# Side-chain replacements in an antibody Fv modelled against the sorting nexin-29 RUN domain

Target, the RUN domain of human sorting nexin-29: SDSDSRVTCLCAQFEAVLQHGLKRSRGLALTAAAIKQAAGFASKTETEPVFWYYVKEVLNKHELQRFYSLRHIASDVGRGRAWLRCALNEHSLERYLHMLLADRCRLSTFYEDWSFVMDEERSSMLPTMAAGLNSILFAINIDNK

Starting Fv: VH: QVQLQESGPGLVKPSETLSLTCTVSGFSSSLPSWHWVRQAPGKGLEWLGVIINTIIPYYNTPFTSRLTISVDTSKNQFSLKLSSVTAADTAVYYCARTRYSQMTHWGQGTLVTVSS VL: EIVLTQSPDFQSVTPKEKVTITCRASQSISKFLHWYQQKPDQSPKLLIKHASKLLSGIPSRFSGSGSGTDFTLTINSLEAEDAATYYCQQYLQWPRTFGQGTKLEIK

Predicted structure:
């Protein structure tokens, strides 16, 4: 429906923001010896960054178990999307965005200096936008592909 | 090129409100952060506050009850109001623009003296 | 609030000397520190961003280093035009804070 399409667009926008400027891989700091040992590395064997990698840093053990136990979600991309939809359903997105944006030292470990989330001019709007969504009742299925 | 110019009265009486305007030329559609910084004669720089995206202010702790920063986008101006001033508020006041958390553009500064 | 303490407050220097200015933060700020230069009767000018990254147009004799709580600004061969007051500024959190300044004068 039109409302489903608008929800999908909203989720995609938040995802795009959280994906922007993620460092390609924390594991790309391999030594020369480790790289030689991994001979035959395909171009897609590098860990592509996904915003779930940072989101999980602010989740407690029970929240993590929730998303890793989803039956139809098998990827970290999917877990990030499930988390986002869950946060919309539960009106917790504002709280999470405050948590994600508050620790700039931790942010700088995962994000480039030019990323959306590191740019205070752009990122300061995110919790406010999320707070504006609290009057909307979302009922998004979080455990499907 | 973005340029900033402070304006306002150079003399303010104690207990009154200090009011300054920063006029921005070359203002683009981007949403930069606008800061006020002051410097008492012979002293160091003191960060006063910022307004982010024309909406979200943060004020330095000693000023939270006295300082207001606001924006008039129709006039490309942002302003500072500091209430209940004393001689300790005598300073050169600078407006500054940030992008990527860097204060790269500063006004020339305006001296405000608080005296009876 | 994060307090930045600079050392020294003042230094009288001779051209061509190597000059070192330090800034110590009251808590770790990672590399979220900028250096500014302010010449007499002028507005501050951003010199070094993110502890060590020189801005475009700044002479290569300037360099910055450090992380955590201890930061250093170095001028490797001082020029007469470098006589100014230098400020560190943290940008890890609100409120932003400046160090008290280090004034360099030419002998």
């Amino acid at each position: 429906s039109d409302s489903d399409s608008r929800v999908t667009c909203l989720c995609a926008q938040f995802e795009a923001v959280l994906q922007h400027g993620l460092k390609r891989s924390r594991g790309l700091a391999l030594t020369a010896a480790a790289i030689k040992q991994a001979a035959g590395f395909a171009s897609k064997t590098e860990t592509e960054p996904v915003f779930w990698y940072y989101v999980k840093e602010v989740l407690n053990k029970h929240e993590l178990q929730r998303f890793y136990s989803l039956r139809h979600i098998a990827s970290d991309v999917g877990r990030g999307r499930a988390w986002l939809r869950c946060a919309l359903n539960e009106h917790s997105l504002e709280r999470y965005l405050h948590m994600l944006l508050a620790d700039r030292c931790r942010l700088s470990t995962f994000y480039e200096d030019w990323s959306f989330v590191m740019d205070e001019e752009r990122s300061s709007m995110l919790p406010t936008m999320a707070a504006g969504l609290n009057s909307i009742l979302f009922a998004i299925n979080i455990d499907n592909k | 090129q973005v340029q900033l110019q402070e304006s306002g009265p150079g003399l303010v009486k104690p207990s009154e409100t200090l009011s300054l305007t920063c006029t921005v030329s070359g203002f683009s559609s981007s949403l930069p952060s606008w800061h006020w910084v002051r410097q008492a004669p012979g002293k160091g720089l003191e960060w006063l506050g910022v307004i982010i995206n024309t909406i979200i202010p943060y004020y330095n702790t000693p000023f939270t009850s006295r300082l207001t920063i606001s924006v008039d986008t129709s006039k490309n101006q942002f302003s500072l109001k500091l209430s209940s001033v004393t001689a300790a508020d005598t300073a050169v006041y600078y407006c500054a623009r940030t992008r990527y958390s860097q204060m790269t553009h500063w006004g020339q500064g305006t001296l405000v003296t608080v005296s009876s | 609030e994060i307090v930045l303490t600079q050392s020294p407050d003042f230094q009288s220097v001779t051209p061509k000397e190597k000059v070192t200015i330090t800034c110590r933060a009251s808590q770790s700020i990672s590399k979220f520190l900028h250096w500014y230069q302010q010449k007499p009767d002028q507005s501050p000018k951003l010199l070094i961003k993110h502890a060590s990254k020189l801005l475009s147009g700044i002479p290569s004799r300037f360099s910055g280093s450090g992380s955590g709580t201890d930061f250093t600004l170095t001028i490797n061969s001082l020029e007469a035009e470098d006589a100014a007051t230098y400020y560190c500024q943290q940008y890890l959190q609100w409120p932003r804070t400046f160090g008290q300044g280090t004034k360099l004068e030419i002998k």

The site was largely helical and included an acidic stretch, Asp119, Glu120 and Glu121, along with Arg104, Cys105, Ser124 and Met125. The heavy chain initially met the acidic stretch and the residues just beyond it, while the light chain covered the Arg104 region and also reached Asp113 and Glu120. Binder residues carry the prefix H: (heavy) or L: (light), target residues have none, and numbering is sequential along each chain.

Every structure and effect described here came from a computed assessment of the interface, not from measurement. Each round was made from, and compared with, the best variant so far, called the working design.

## Round 1. L:Ser30 and L:Trp94

The first variant had tryptophan in place of L:Ser30, which grazed Cys105, and histidine in place of L:Trp94, which lay against Glu120. It ranked worse than the starting Fv and was dropped. No reliable binding arrangement was obtained, so neither replacement could be singled out.

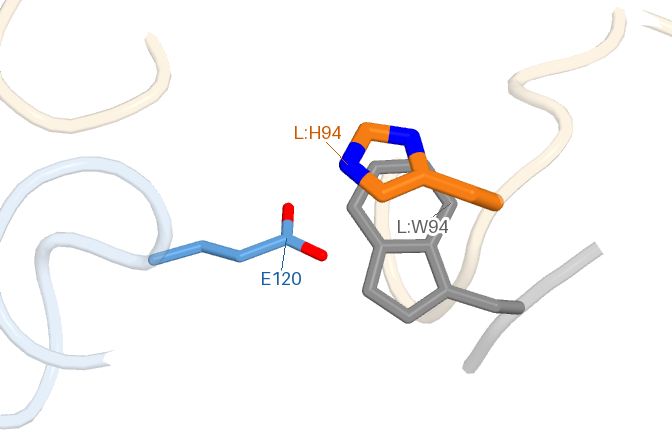
Histidine in place of L:Trp94 near Glu120, with the old side chain gray, the new one orange and the target blue. Throughout, dashed lines are the polar contacts of just the one model drawn; the description keeps to bonds found in a majority of the models.

## Round 2. H:Ile56 and L:Arg96

Leucine was put in place of H:Ile56, which brushed Ser124, and aspartate in place of L:Arg96, which formed a salt bridge with Glu120 while lying near the like-charged Arg104. Predicted binding was reduced. The complex was too uncertain to inspect, but an acid facing Glu120 may have turned attraction into repulsion.

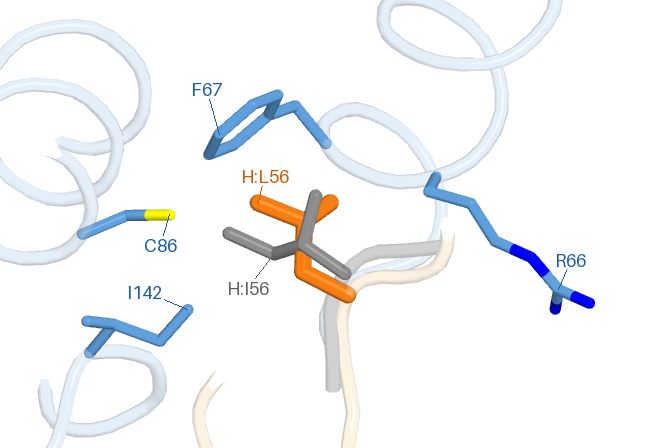
Leucine in place of H:Ile56, with the binders superposed and Arg66, Phe67, Cys86 and Ile142 drawn.

## Round 3. H:Tyr100 and L:Arg96

Histidine in place of H:Tyr100, which rested on Asp119, was combined with asparagine in place of L:Arg96, the partner of Glu120. Predicted affinity was lower, and the Fv could not be placed with confidence. Neutral asparagine cannot form a salt bridge, which possibly contributed.

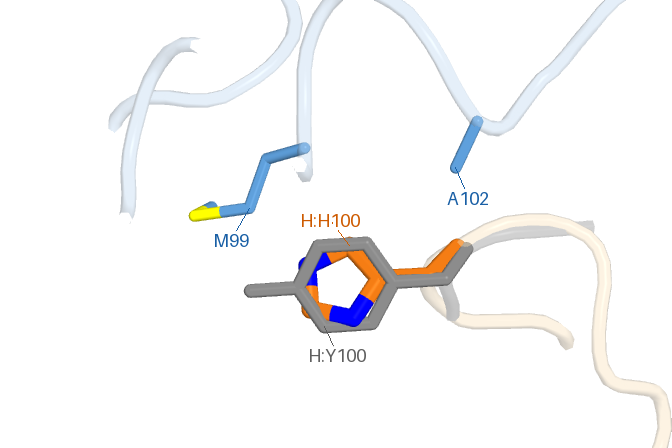
Histidine in place of H:Tyr100, with the binders superposed and Met99 and Ala102 drawn.

## Round 4. H:Asn53 and H:Tyr100

This round put tyrosine in place of H:Asn53 and again histidine in place of H:Tyr100, beside Asp119. The asparagine had hydrogen-bonded to Ser124 and the Glu121 backbone and leaned on Met125. The variant ranked worse. Its geometry was uncertain, although a bulky ring would be unlikely to reproduce the bonds of a short amide.

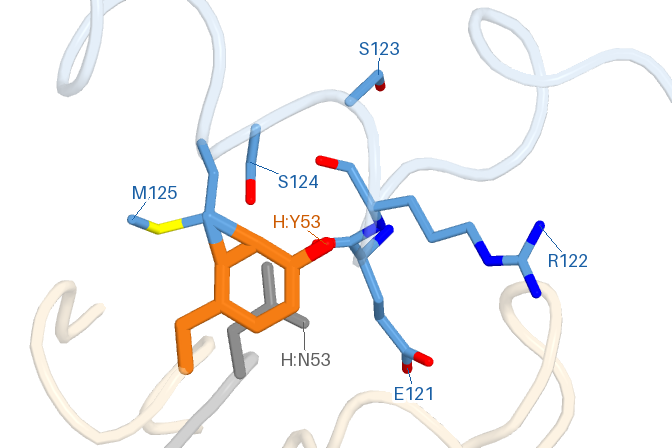
Tyrosine in place of H:Asn53, shown with Glu121 through Met125.

## Round 5. L:Trp94 and L:Arg96

Arginine in place of L:Trp94 and asparagine in place of L:Arg96 altered, respectively, the packing and the salt bridge at Glu120. Predicted binding was reduced, with no dependable model of the complex. A positive charge at position 94 apparently did not make up for what the pair removed.

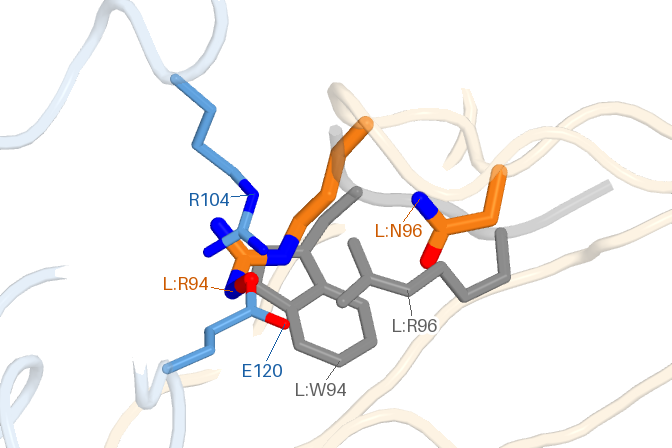
Arginine in place of L:Trp94 and asparagine in place of L:Arg96, with Arg104 and Glu120.

## Round 6. H:Ile56 and L:Leu92

Tyrosine was introduced in place of H:Ile56, in light contact with Ser124, and tryptophan in place of L:Leu92, which lay on Arg104. The pair ranked worse. The larger rings may have been hard to accommodate, but no trustworthy structure was available to show this.

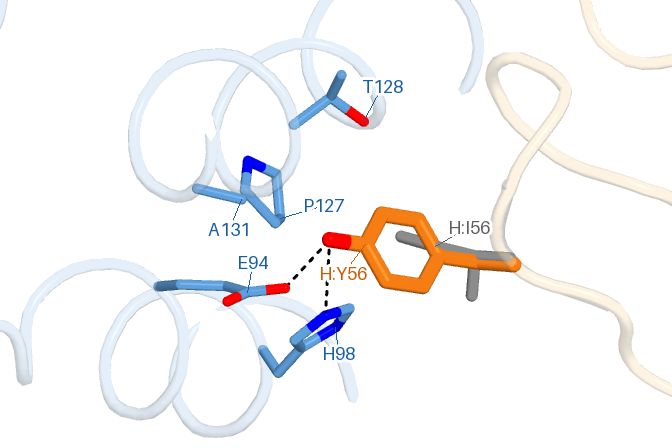
Tyrosine in place of H:Ile56, with the binders superposed and Glu94, His98, Pro127, Thr128 and Ala131 drawn.

## Round 7. H:Asn53 and H:Arg99

The variant carried aspartate in place of H:Asn53, the hydrogen-bond partner of Glu121 and Ser124, and proline in place of H:Arg99, which only skimmed Glu121. Predicted binding was essentially unchanged, and the working design was retained. The Fv sat differently, with H:Asp53 grazing His98 and H:Pro99 against Glu120 and Ser124, so the tie said little about either replacement in the original orientation.

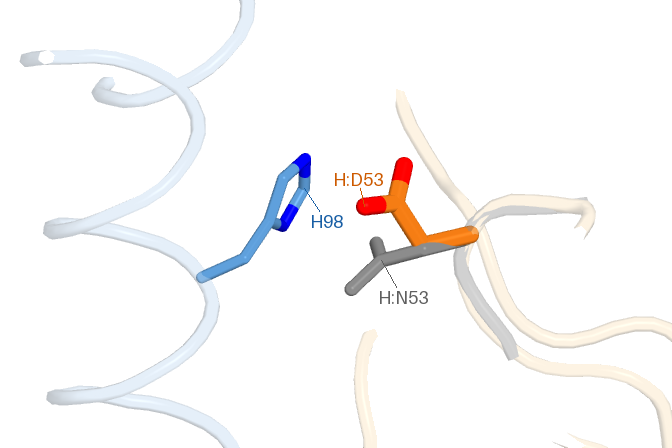
Aspartate in place of H:Asn53, with the binders superposed and His98 drawn.

## Round 8. H:Ser33 and H:Arg99

Lysine in place of H:Ser33, which sat against Glu121, accompanied histidine in place of H:Arg99, a marginal neighbour of the same glutamate. Predicted affinity was lower, and no clear binding mode emerged. Despite its complementary charge, lysine may have been too long for the space that serine occupied.

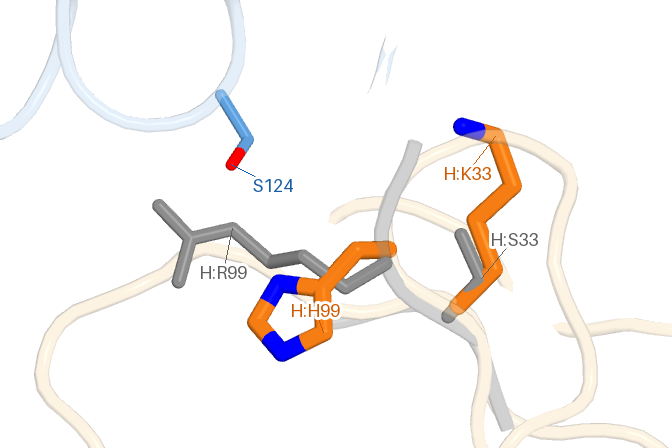
Histidine in place of H:Arg99 and lysine in place of H:Ser33, with the binders superposed and Ser124 drawn.

## Round 9. H:Ser33 and L:Ser30

Lysine in place of H:Ser33, next to Glu121, was now paired with valine in place of L:Ser30, at the edge of Cys105. This variant also ranked worse, leaving the starting Fv as the working design. The complex was again poorly defined. Lysine was the common factor with round 8, though it was never tested alone.

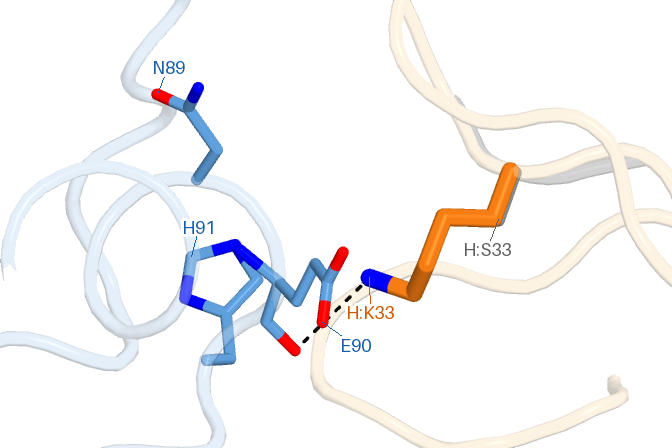
Lysine in place of H:Ser33, with the binders superposed and Asn89, Glu90 and His91 drawn.

## Round 10. H:Leu31 and H:Tyr100

Glycine was put in place of H:Leu31, which just reached Met125, and arginine in place of H:Tyr100, which rested on Asp119. Predicted binding was improved, and both replacements entered the working design.

H:Arg100 formed a salt bridge with Asp119, lay against Trp114 and hydrogen-bonded to that residue's backbone, while its own backbone bonded to Glu121. H:Gly31 grazed Glu121, and H:Ser33 gained a hydrogen bond to it. Charge pairing with Asp119 plausibly outweighed the nearness of Arg122, although glycine may also have contributed.

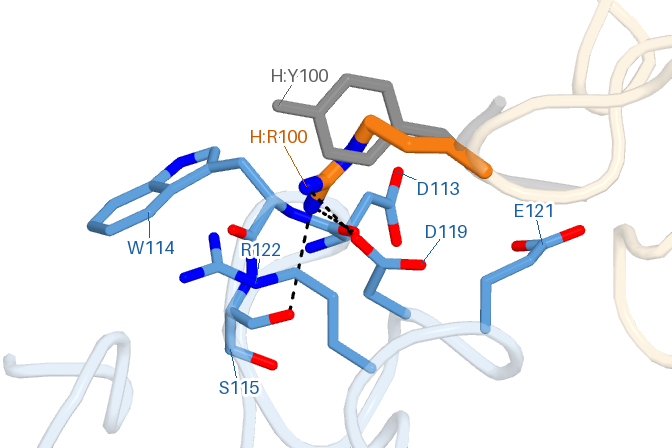
Arginine in place of H:Tyr100, with Asp113, Trp114, Ser115, Asp119, Glu121 and Arg122.

## Round 11. H:Ile52 and H:Asn53

Leucine in place of H:Ile52, which lightly touched Glu120, Glu121 and Ser124, came with isoleucine in place of H:Asn53, which bonded to the latter two. The variant ranked worse than the new working design. H:Leu52 only brushed Ser124, and H:Ile53 kept just the Met125 packing. The bonds from H:Ser33 to Glu121 and from H:Arg100 to Trp114 also disappeared. Lost hydrogen bonding probably cost more than the contacts gained elsewhere returned.

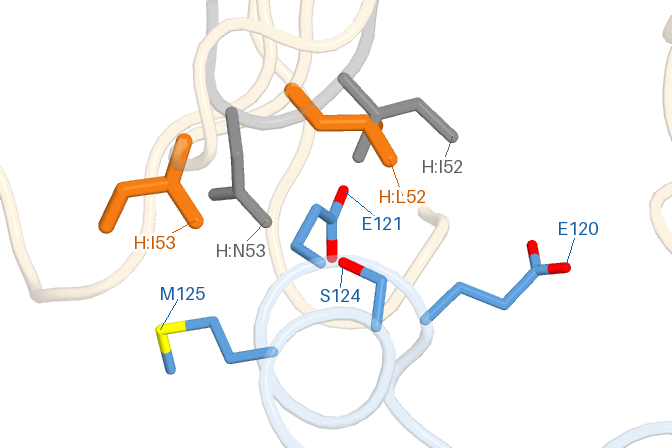
Isoleucine in place of H:Asn53 and leucine in place of H:Ile52, with Glu120, Glu121, Ser124 and Met125.

## Round 12. H:Ile52 and L:Phe32

This round tested tyrosine in place of H:Ile52, loosely adjoining Glu120, Glu121 and Ser124, and leucine in place of L:Phe32, which covered Arg104, Ser108 and Met118. Predicted affinity was far lower. No credible complex was obtained; crowding at the first position, loss of a broad aromatic surface at the second, or both could have been responsible.

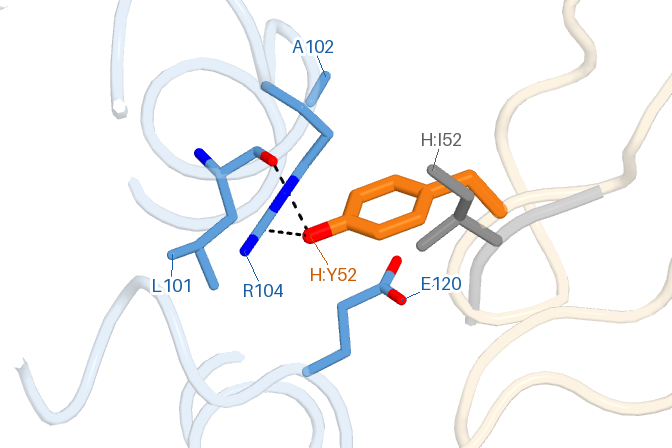
Tyrosine in place of H:Ile52, with the binders superposed and Leu101, Ala102, Arg104 and Glu120 drawn.

## Round 13. H:Thr98 and L:Trp94

Serine was put in place of H:Thr98, which hydrogen-bonded to Glu121, and arginine in place of L:Trp94, by now scarcely touching Glu120. The variant ranked about the same and was not kept. L:Arg94 formed a salt bridge with Glu120, as did H:Arg99 with Asp119, but H:Ser98 only grazed Glu121 and H:Asn53 lost its bond to that residue's backbone. Gains and losses may have cancelled.

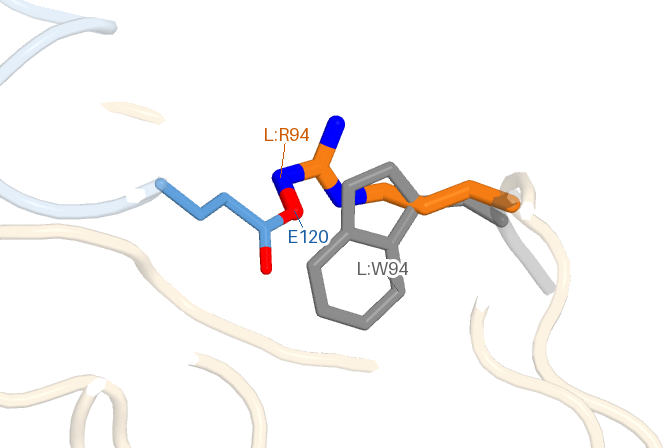
Arginine in place of L:Trp94, shown with Glu120.

## Round 14. H:Thr98 and L:Leu92

Serine in place of H:Thr98, the Glu121 partner, was next combined with alanine in place of L:Leu92, which then lay on Cys105. Predicted binding was greatly improved, and this became the working design.

L:Ala92 made a backbone-to-backbone hydrogen bond with Arg104. H:Arg99 paired with Asp119, H:Ile55 settled on Met125, and H:Asn53 shifted its packing from Met125 to Glu121. H:Ser98 lacked the threonine's bond, and H:Arg100 left Trp114. Because round 13 shared the serine without a gain, alanine was the likelier cause, perhaps by letting the backbone approach Arg104, although neither replacement was isolated.

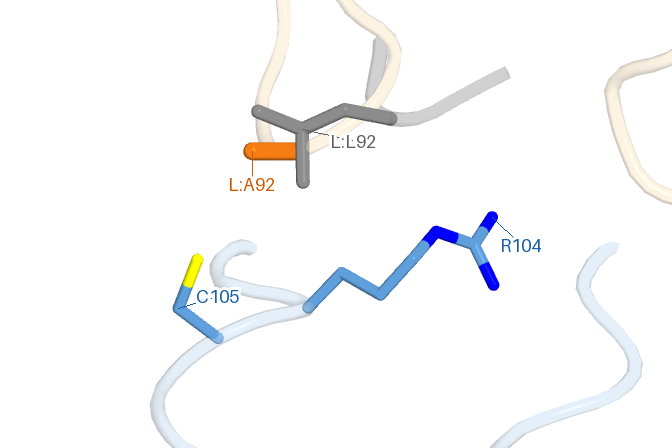
Alanine in place of L:Leu92, shown with Arg104 and Cys105.

## Round 15. H:Ile56 and L:Trp94

The replacements were leucine in place of H:Ile56, now seated on His98 and Ser124, and arginine in place of L:Trp94, which skimmed Ala102 and Glu120. Predicted affinity was slightly higher, and both were carried forward. H:Leu56 kept the same partners, L:Arg94 formed a salt bridge with Glu120, and H:Ile52 closed against that glutamate. The added charge pair may explain the small gain; unlike in round 5, L:Arg96 was still present.

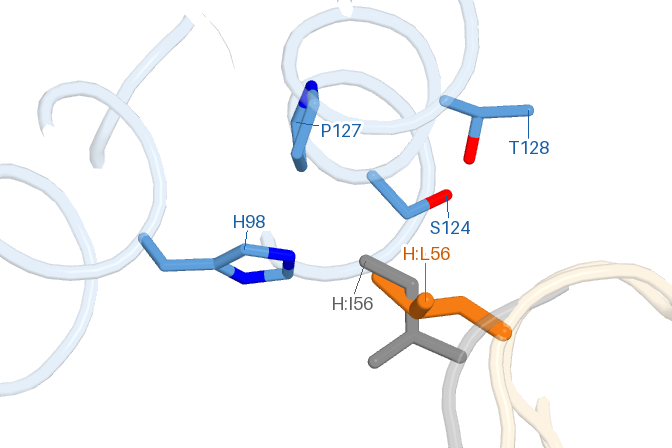
Leucine in place of H:Ile56, with His98, Ser124, Pro127 and Thr128.

## Round 16. H:Ser29 and H:Leu56

Aspartate in place of H:Ser29, which had no persistent target contact, was paired with methionine in place of H:Leu56, which rested on His98 and Ser124. The variant ranked slightly worse. H:Asp29 found no stable partner, H:Met56 merely brushed Ser124 and Thr128, and H:Ile55 lost its packing against Thr128. Flexible methionine perhaps fitted this patch less snugly than a branched side chain.

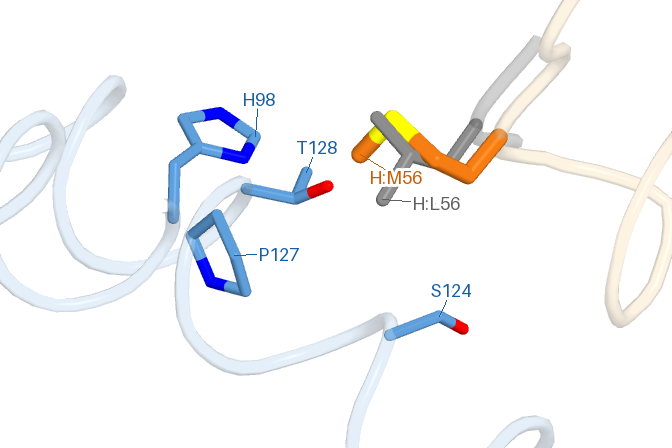
Methionine in place of H:Leu56, with His98, Ser124, Pro127 and Thr128.

## Round 17. H:Arg99 and H:Arg100

Tyrosine was put in place of both H:Arg99, salt-bridged to Asp119 and Glu121, and H:Arg100, salt-bridged to Asp119 and bonded to the Asp113 backbone. Predicted binding was sharply reduced. H:Tyr99 hardly reached Glu121, and H:Tyr100 kept only the bond from its backbone to that residue. The acidic stretch appeared to favor positive charge on this loop, consistent with round 10, though each arginine's share was unresolved.

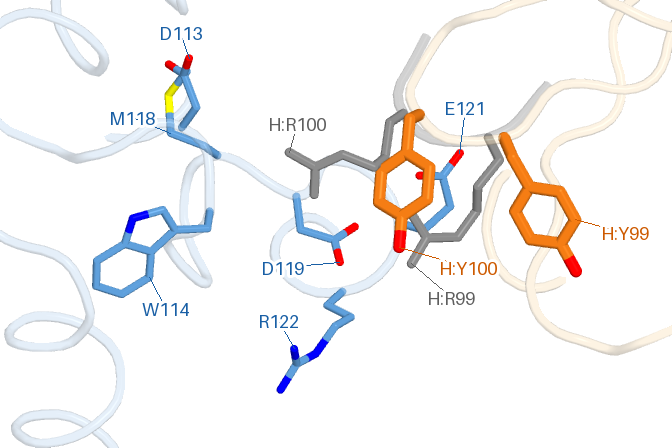
Tyrosines in place of H:Arg99 and H:Arg100, with Asp113, Trp114, Met118, Asp119, Glu121 and Arg122.

## Round 18. H:Tyr58 and L:Arg96

Glutamine in place of H:Tyr58, which grazed His98, accompanied lysine in place of L:Arg96, paired with Glu120 near Arg104. Predicted affinity was lower. L:Lys96 preserved the salt bridge and H:Arg100 gained one with Asp113, but H:Gln58 made no lasting contact. Packing was lost between H:Ile52 and Glu120, H:Ile55 and Thr128, and H:Leu56 and His98, suggesting that their loop had loosened.

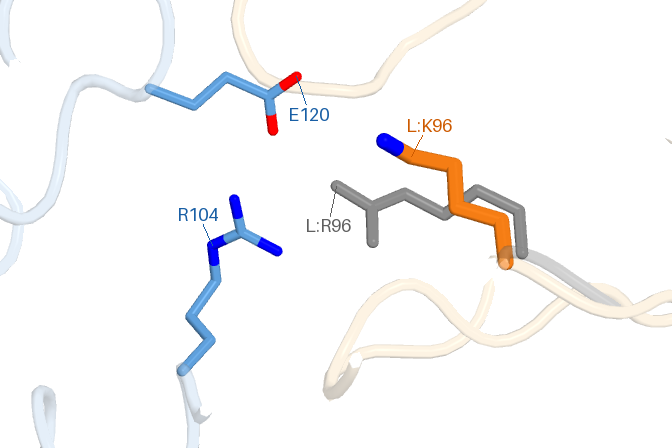
Lysine in place of L:Arg96, shown with Arg104 and Glu120.

## Round 19. H:Tyr58 and L:Ile29

Threonine was put in place of H:Tyr58, at the margin of His98, and methionine in place of L:Ile29, which brushed Cys105. The variant ranked worse and was set aside. L:Met29 touched Cys105 just as lightly, and H:Thr58 had no steady partner. The same heavy-chain packing was lost as in round 18, suggesting that the tyrosine supported its loop despite little direct contact.

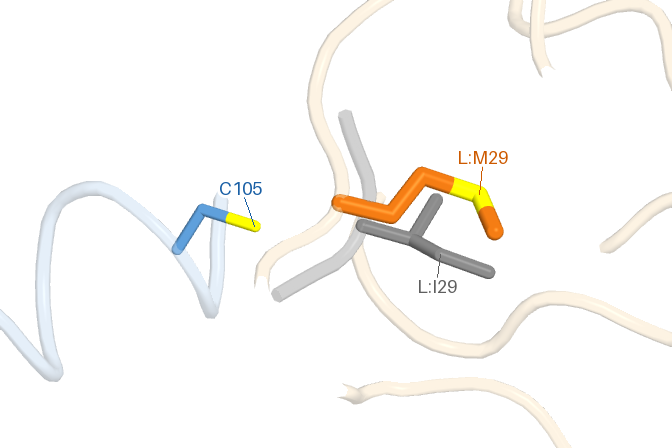
Methionine in place of L:Ile29, shown with Cys105.

## The final design and what the predictions favored

The best design overall, from round 15: VH: QVQLQESGPGLVKPSETLSLTCTVSGFSSSGPSWHWVRQAPGKGLEWLGVIINTILPYYNTPFTSRLTISVDTSKNQFSLKLSSVTAADTAVYYCARSRRSQMTHWGQGTLVTVSS VL: EIVLTQSPDFQSVTPKEKVTITCRASQSISKFLHWYQQKPDQSPKLLIKHASKLLSGIPSRFSGSGSGTDFTLTINSLEAEDAATYYCQQYAQRPRTFGQGTKLEIK

It ranked far better than the start and had a confidently predicted interface. It carried H:Gly31 and H:Arg100 from round 10, H:Ser98 and L:Ala92 from round 14, and H:Leu56 and L:Arg94 from round 15.

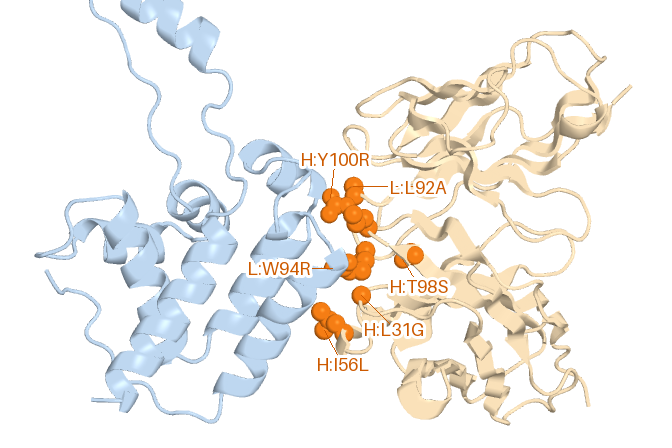
The whole final complex, with the target pale blue, the binder pale orange and side chains that differ from the start as orange spheres.

The predictions favored positive charge facing the acidic stretch: H:Arg99 and H:Arg100 at Asp119 and Glu121, and L:Arg94 and L:Arg96 at Glu120. Small polar residues supplied hydrogen bonds, H:Ser33 and H:Asn53 to Glu121 and H:Ser101 to Arg104 and Glu120. Around Arg104, the preferred arrangement combined aromatic L:Phe32 and L:Tyr91 with a small residue, L:Ala92. Branched aliphatic side chains suited the neighbouring helical surface, with H:Ile52 on Glu120, Glu121 and Ser124, H:Ile55 on Met125 and Thr128, and H:Leu56 on His98 and Ser124, probably supported by H:Tyr58.

Because replacements came in pairs, the cautions were inferences. The predictions disfavored removing the salt-bridging arginines, adding bulk at H:Ser33, H:Ile52 or L:Ala92, putting a hydrophobic or aromatic residue in place of H:Asn53, and giving up the rings of L:Phe32 or H:Tyr58.